# Mutating a minibinder against a Mesorhizobium alhagi DUF6894 domain-containing protein

Target sequence: MGQRRFGAMAKYYFDVRDNDVVYPDEDGMEQSSLANVRAEAIQTLAEYVRSTLRDETRHTLRVDVHDEDSRPVLHAVMVFEVEISGPAASGYSQ

Starting minibinder: SIIIISVRIKVDEDADGDPHILIVFVGEGSRVFDVHIKARDATTKRQAVRKALLEVVRTLEETADRVRQ

A model of the two together, with the target as the first chain:
Amino acid sequence: MGQRRFGAMAKYYFDVRDNDVVYPDEDGMEQSSLANVRAEAIQTLAEYVRSTLRDETRHTLRVDVHDEDSRPVLHAVMVFEVEISGPAASGYSQ
Amino acid sequence: SIIIISVRIKVDEDADGDPHILIVFVGEGSRVFDVHIKARDATTKRQAVRKALLEVVRTLEETADRVRQ
């Protein structure tokens, strides 16, 4: 009954890498579907983008998701770069 | 499976000569879209990056909500 309410509940670990810095997920999170795992990986990216608002102009953020048996499940990579063009020299930039 | 999100943030001028931020966001499965932000009070590189990153956060959170449904 209880597990059926959440489908096939399983625990997943969302390890984050921000450039060369690694933040292992020591706690894990229970999720009831692969769609929820994907959504949580995206949410984890958003959390780390928010934490980098200080000064960085280039980040490669990676979330590696694995299960309780350390089997890889999925990963999400976000690469962002900032390009600042000169006011007159760029004219149009679409 | 793999989720790849590429974001290019470009700080440029609009037709009126005002600074604006263009975010080109390429999400999983295809969607390319532009987010245009007037950066009138973001005259420094840091301020422009901050505004762009906050918009990226908003977009990611909306995407996560859509995927969850």
């Amino acid at each position: 009954m209880g597990q059926r309410r959440f489908g096939a509940m399983a625990k997943y670990y969302f390890d984050v890498r921000d450039n060369d810095v690694v933040y292992p997920d020591e706690d894990g999170m229970e999720q009831s579907s692969l769609a929820n795992v994907r959504a949580e990986a995206i949410q984890t990216l958003a959390e780390y983008v928010r934490s980098t608002l200080r000064d960085e102009t280039r980040h490669t953020l990676r979330v590696d998701v694995h299960d309780e048996d350390s089997r890889p499940v999925l990963h999400a990579v976000m690469v962002f770069e900032v390009e600042i063009s000169g006011p007159a020299a760029s004219g149009y930039s679409q | 499976s793999i989720i790849i999100i590429s974001v290019r943030i470009k700080v440029d001028e609009d037709a009126d000569g005002d600074p604006h931020i263009l975010i080109v966001f390429v999400g999983e499965g295809s969607r390319v879209f532009d987010v245009h932000i007037k950066a009138r009070d973001a005259t420094t590189k840091r301020q422009a990056v901050r505004k762009a990153l906050l918009e990226v956060v908003r977009t990611l959170e909306e995407t996560a909500d859509r995927v969850r449904q």

The site consists of a target strand, H75 to S85, and a neighboring helix bearing R38, A39, I42, A46, V49 and R50. The binder's first strand pairs with that strand through backbone hydrogen bonds, while its helix lies across both elements.

All structures and binding effects here are computed, not measured. Each variant is built on and compared with the working design, initially the starting minibinder, and replaces it only if predicted to bind better. Residues are the binder's unless marked as the target's.

## 1. K10R and L53V

K10, on the first strand, rests against target E83. L53, in the helix, touches target V49, L53 and F80. In terms of binding, the two mutations presumably leave the binder on par with the working design. R10 only brushes target E83 and S85, while V53 keeps its hydrophobic partners, suggesting that a shorter side chain can cover this patch.

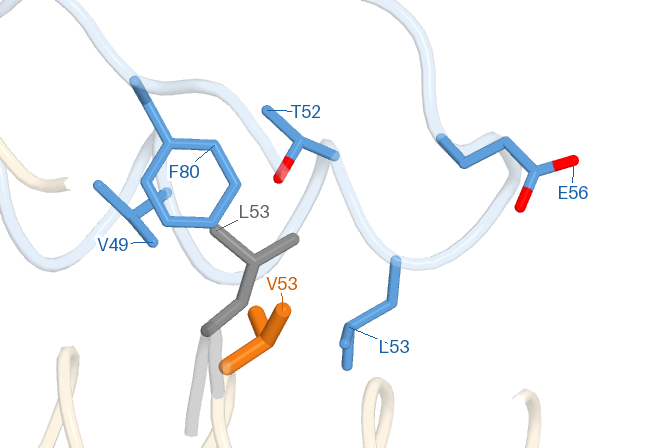
L53V beside target V49, T52, L53, E56 and F80, with the old side chain gray, the new one orange and target residues blue. These views use one predicted model apiece and draw its polar contacts as dashes; the description keeps to bonds found in a majority of the models.

## 2. K10M

This mutation removes the positive charge lying against target E83. Predicted affinity holds. M10 makes only glancing contact with that glutamate, so the lysine's charge probably contributes little.

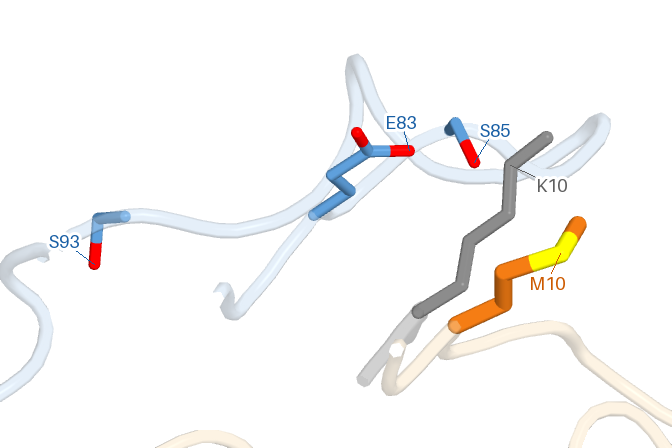
K10M near target E83, S85 and S93.

## 3. K10N and R68F

K10 lies against target E83, and R68, at the helix's end, touches target A39 and forms a salt bridge with target E40. Under these mutations, modelled binding is worse. No reliable pose emerges, so the new contacts are unknown. Phenylalanine cannot form the salt bridge, but either mutation could be responsible.

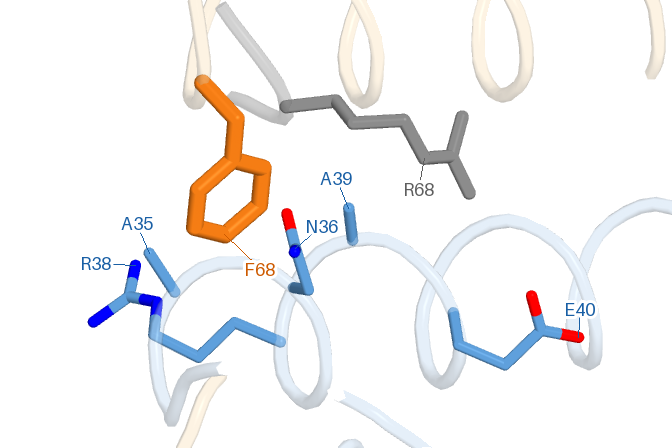
R68F near target A35, N36, R38, A39 and E40.

## 4. I2R and I9R

Both isoleucines are on the first strand. I2 touches target H75, while I9 meets target V82 and makes backbone hydrogen bonds with target E81 and E83. The predicted effect is reduced target engagement. The pose is again too uncertain to read, though placing a charge against a valine is a plausible cost.

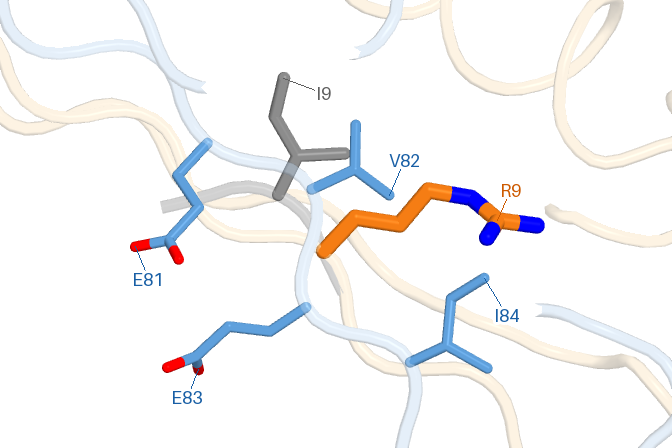
I9R near target E81, V82, E83 and I84.

## 5. V7I and L53R

V7 contacts target M78 and F80, with backbone hydrogen bonds to target V79 and E81. L53 covers target V49, L53 and F80. The pair is computed to stabilize binding and joins the working design.

I7 keeps the backbone bonds and the contact with target M78, while R53 only skims the leucine's former partners and target R54. Isoleucine adds hydrophobic bulk and suits a strand, but the contacts do not clearly explain the gain or assign it to either mutation.

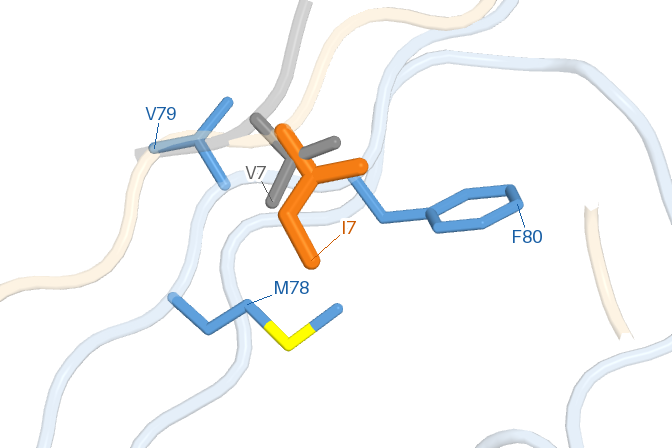
V7I beside target M78, V79 and F80.

## 6. S1N and D65K

S1 makes a backbone hydrogen bond with target H75, and D65, in the helix, grazes target Q43. These mutations presumably leave the binder a match for the working design. N1 sits loosely near target L34 and V73 to H75, and K65 has no lasting contact. Both positions seem peripheral.

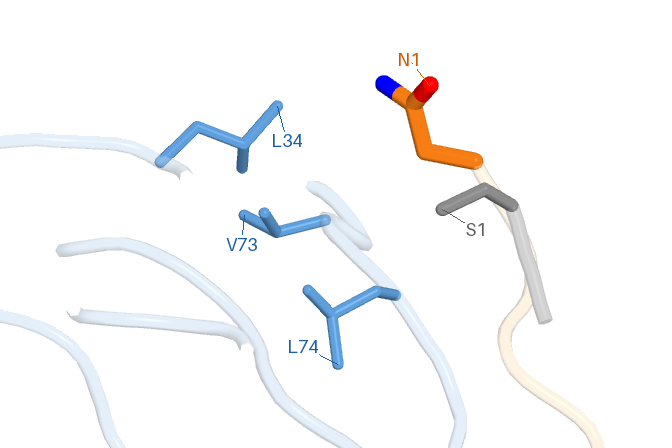
S1N near target L34, V73 and L74.

## 7. A42G

A42 lies in a loop before the helix, without consistent target contact. As a result of the mutation, predicted affinity increases, and G42 is carried forward. It stays off the target too, but R8 gains a contact with target E81 as I2 loses one with target H75. Glycine's backbone freedom may let the loop settle differently, an indirect effect that the contacts cannot confirm.

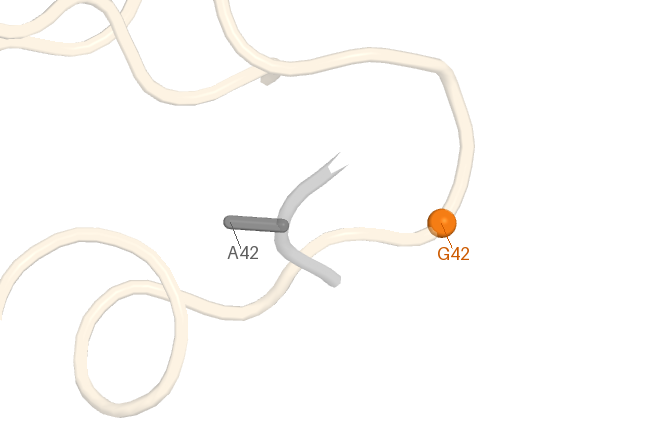
A42G, with the old binder overlaid on the new pose and no target residue close enough to draw.

## 8. E61M and R68F

In the helix, E61 forms a salt bridge with target R50, and R68 touches target A39. With both mutated, modelled binding is worse. M61 meets target Q43 instead, and F68 lies against target I42 with a backbone hydrogen bond to target R38. L60 loses target I42, and A64 loses target A39. The new contacts apparently fail to repay the missing salt bridge and disturbed helix packing.

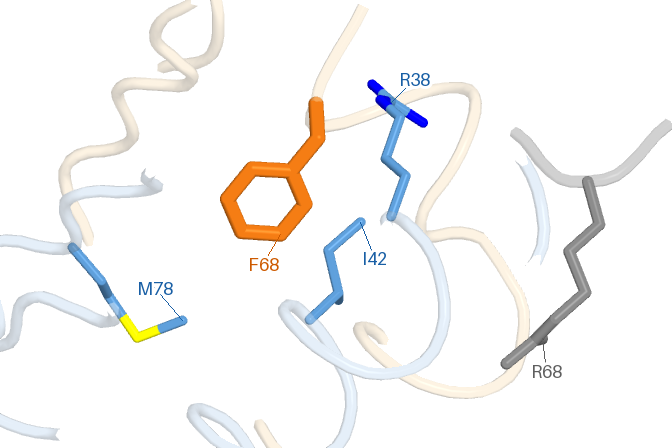
R68F near target R38, I42 and M78, with the old binder overlaid on the new pose.

## 9. G17A

G17, on the second strand, has no regular partner on the target. Its mutation is predicted to reduce target engagement. A17 has no partner either, yet the salt bridges from R8 to target E81 and from E28 to target R38 disappear. The added methyl group may constrain the backbone and affect the interface from a distance.

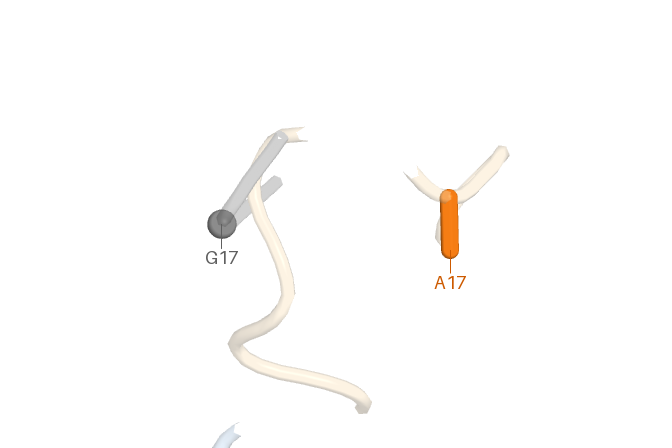
G17A, with the old binder overlaid on the new pose and no target residue within drawing range.

## 10. I9L and L60A

I9 touches target F80 and V82, while L60 reaches from the helix to target I42, A46 and M78. The computed verdict is strongly destabilizing for binding. L9 preserves the isoleucine's contacts and backbone bonds, but A60 hardly reaches the leucine's partners, and I7 loses its backbone bond to target E81. A gap in the hydrophobic packing at position 60 is the likelier cause, though neither mutation is tested alone.

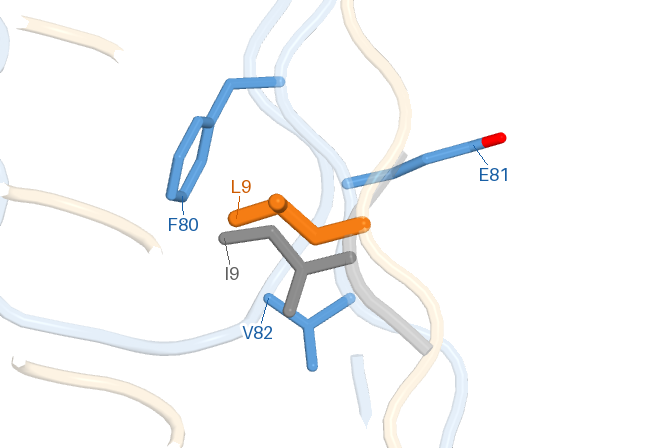
I9L beside target F80, E81 and V82.

## 11. E61T and A64L

E61 pairs with target R50, and A64 fits against target A39, I42 and Q43. In terms of binding, these mutations presumably make the binder far inferior to the working design. T61 loses steady contact with the target. L64 keeps the alanine's partners, but L60 parts from target I42 and V67 from target R38. The lost salt bridge and crowding between the helices may both contribute.

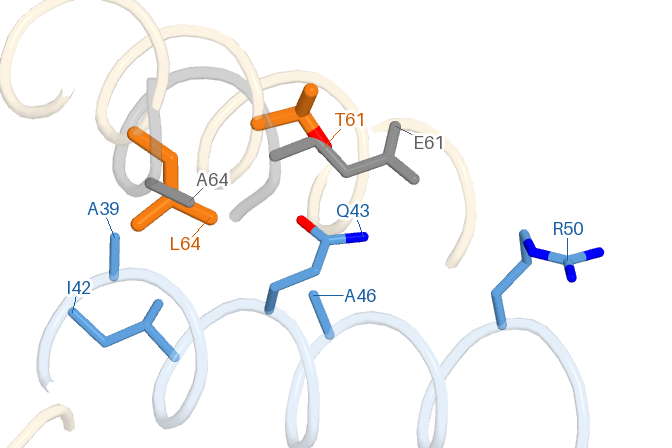
A64L and E61T beside target A39, I42, Q43, A46 and R50.

## 12. D12R and R68E

D12, on the first strand, brushes target S85, and R68 rests on target A39. Following these charge reversals, predicted affinity decreases. R12 remains as marginal as the aspartate, E68 only skirts target A35, N36 and A39, and L60 loses target M78. Repulsion between E68 and nearby target E40 is a possible reason.

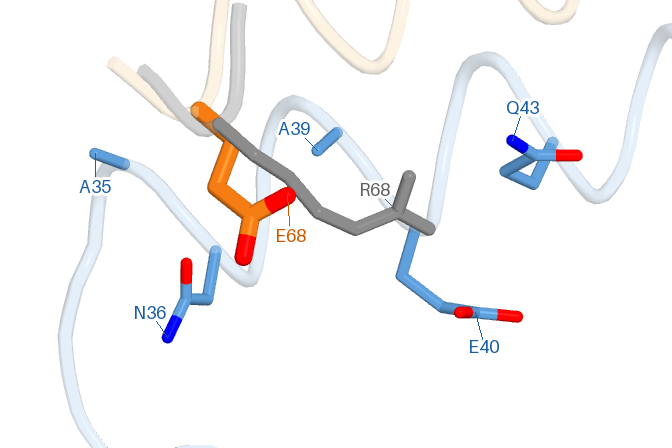
R68E near target A35, N36, A39, E40 and Q43.

## 13. I3R and I7F

I3 touches target R38 and A76, and I7 touches target M78 and F80. Both also hydrogen-bond to the target strand's backbone. Under the two mutations, modelled binding is worse. The pose shifts, R3 disengages, and F7 retains only target M78, with the backbone bonds gone at both positions. Charge next to target R38, or an oversized ring, could be disrupting the strand pairing.

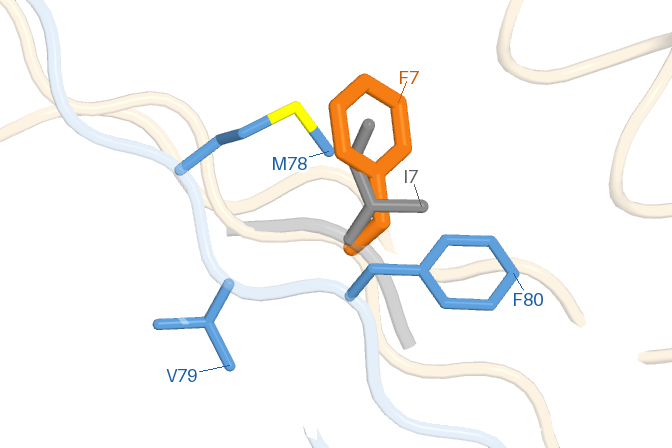
I7F beside target M78, V79 and F80.

## 14. K10W and R53L

K10 now only grazes target E83. R53 lies against target F80 and hydrogen-bonds to the backbone of target L53. Predicted target engagement is greatly reduced by this pair. W10 leans on target E83, and L53 regains target V49, L53 and F80, but the arginine's hydrogen bond goes, as does the salt bridge from E28 to target R38. These polar losses may outweigh the added packing, although the tryptophan's share is unknown.

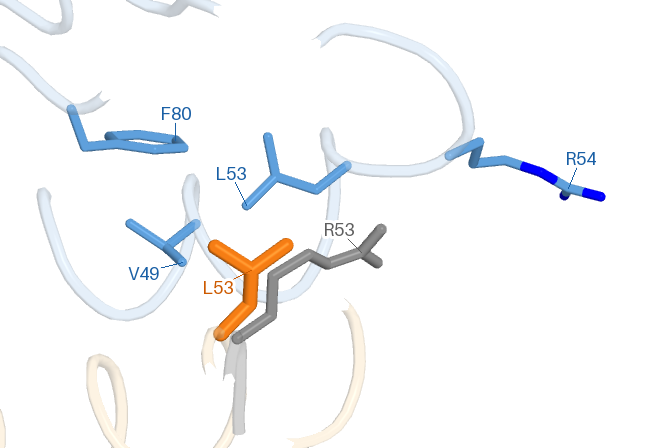
R53L beside target V49, L53, R54 and F80.

## 15. I3K and R53F

I3 contacts target R38 and A76 and pairs with target H75 and V77, while R53 engages target F80 and the backbone of target L53. The combination is computed to destabilize binding sharply. K3 keeps just a faint contact with target V77, and S1 loses its backbone bond to target H75. F53 touches target L53 and F80 but cannot donate the arginine's hydrogen bond. As with I3R, a positive charge at position 3 may be fraying the strand pairing.

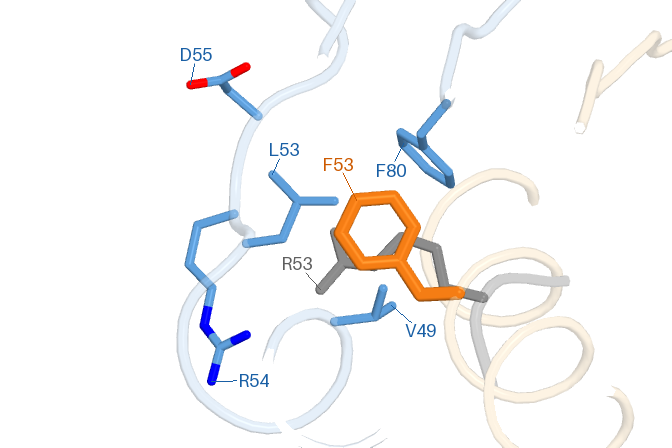
R53F beside target V49, L53, R54, D55 and F80.

## 16. I7K and V57Y

I7 lies against target M78 and F80, and V57, in the helix, against target V49 and R50. These mutations presumably make the binder much weaker than the working design. The pose moves, K7 scarcely meets the target strand, and backbone bonds are lost at positions 1, 5 and 7. Y57 contacts target A46 and R50. Lysine probably suits the hydrophobic surface poorly, and tyrosine's bulk may add to the displacement.

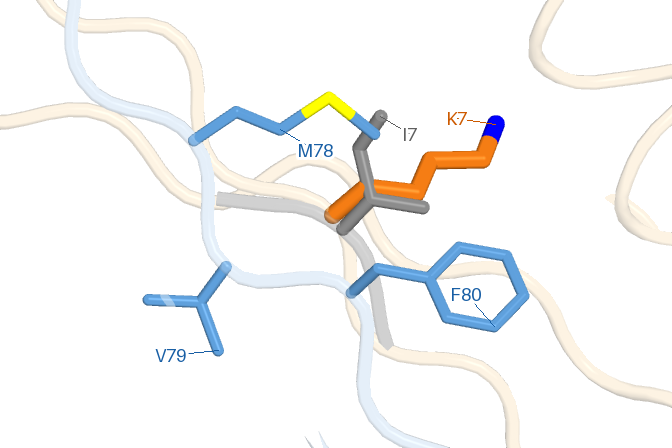
I7K beside target M78, V79 and F80.

## 17. D34N

D34, on the third strand, makes no sustained target contact. Predicted affinity holds after the mutation. N34 also stays clear of the target, so this charge appears unimportant for binding.

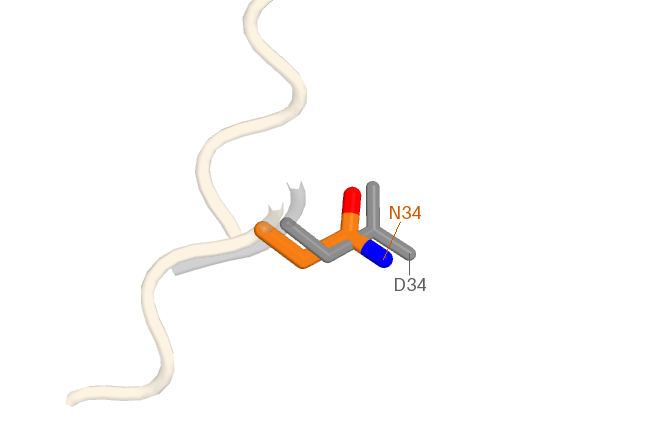
D34N, with no target residue near enough to show.

## 18. E13D and V67T

E13 ends the first strand against target P87, and V67, late in the helix, touches target R38 and A39. Under these mutations, modelled binding is essentially unaffected. D13 and T67 keep the same partners, probably because one preserves the charge and the other the branched shape.

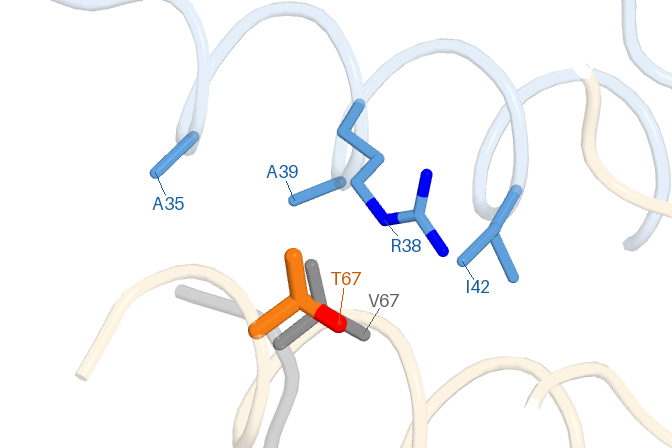
V67T beside target A35, R38, A39 and I42.

## 19. P19I and A48S

Neither P19, on the second strand, nor A48, in the helix, has a stable target contact. The predicted effect of mutating both is greatly improved target engagement, and the pair is kept.

I19 and S48 remain off the target. Elsewhere, I2 gains target H75, I3 gains target L74 and K10 gains target E83, while R8 loses packing against target E81 and R53 loses its hydrogen bond. Replacing proline restores a backbone hydrogen-bond donor and may regularize the binder's sheet, but the contacts explain neither the size of the gain nor each mutation's share.

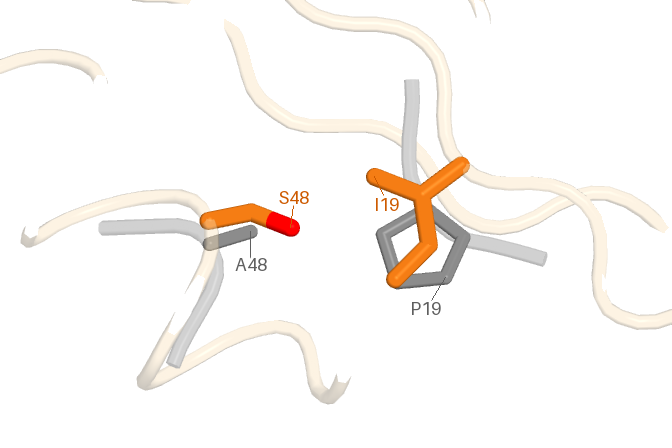
P19I and A48S, with no target residue close enough to draw.

## The final design

The best design overall carries V7I, P19I, A42G, A48S and L53R. It has a confidently modelled interface and is predicted to bind far better than the starting minibinder.

Final sequence: SIIIISIRIKVDEDADGDIHILIVFVGEGSRVFDVHIKARDGTTKRQSVRKARLEVVRTLEETADRVRQ

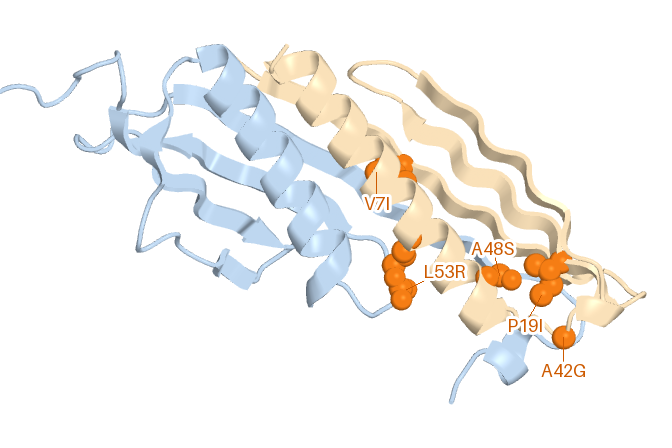
The final complex, with the target pale blue, the binder pale orange and side chains that differ from the start as orange spheres.

## What the target wants

The predictions favor a binder strand paired along target H75 to S85, with branched hydrophobic side chains at positions 3, 5, 7 and 9 covering target A76, M78, F80 and V82. On the helix, they favor valine at 57, leucine at 60 against target I42, A46 and M78, a small residue at 64, and glutamate at 61 opposite target R50. Arginine is the favored choice at 53 and 68, although R53 ends up close to the like charge of target R54. Away from the interface, the favored residues are glycine at 17 and 42, and I19 together with S48.

The predictions disfavor positive charges at 3, 7 and 9, aromatic rings at 7, 53, 57 and 68, shrinking L60, enlarging A64, and giving up the charge of E61 or R68. These cautions come from paired mutations, so individual blame is inferred. Positions 1, 13, 34, 65 and 67 tolerate the changes tried, and position 10 accepts arginine or methionine.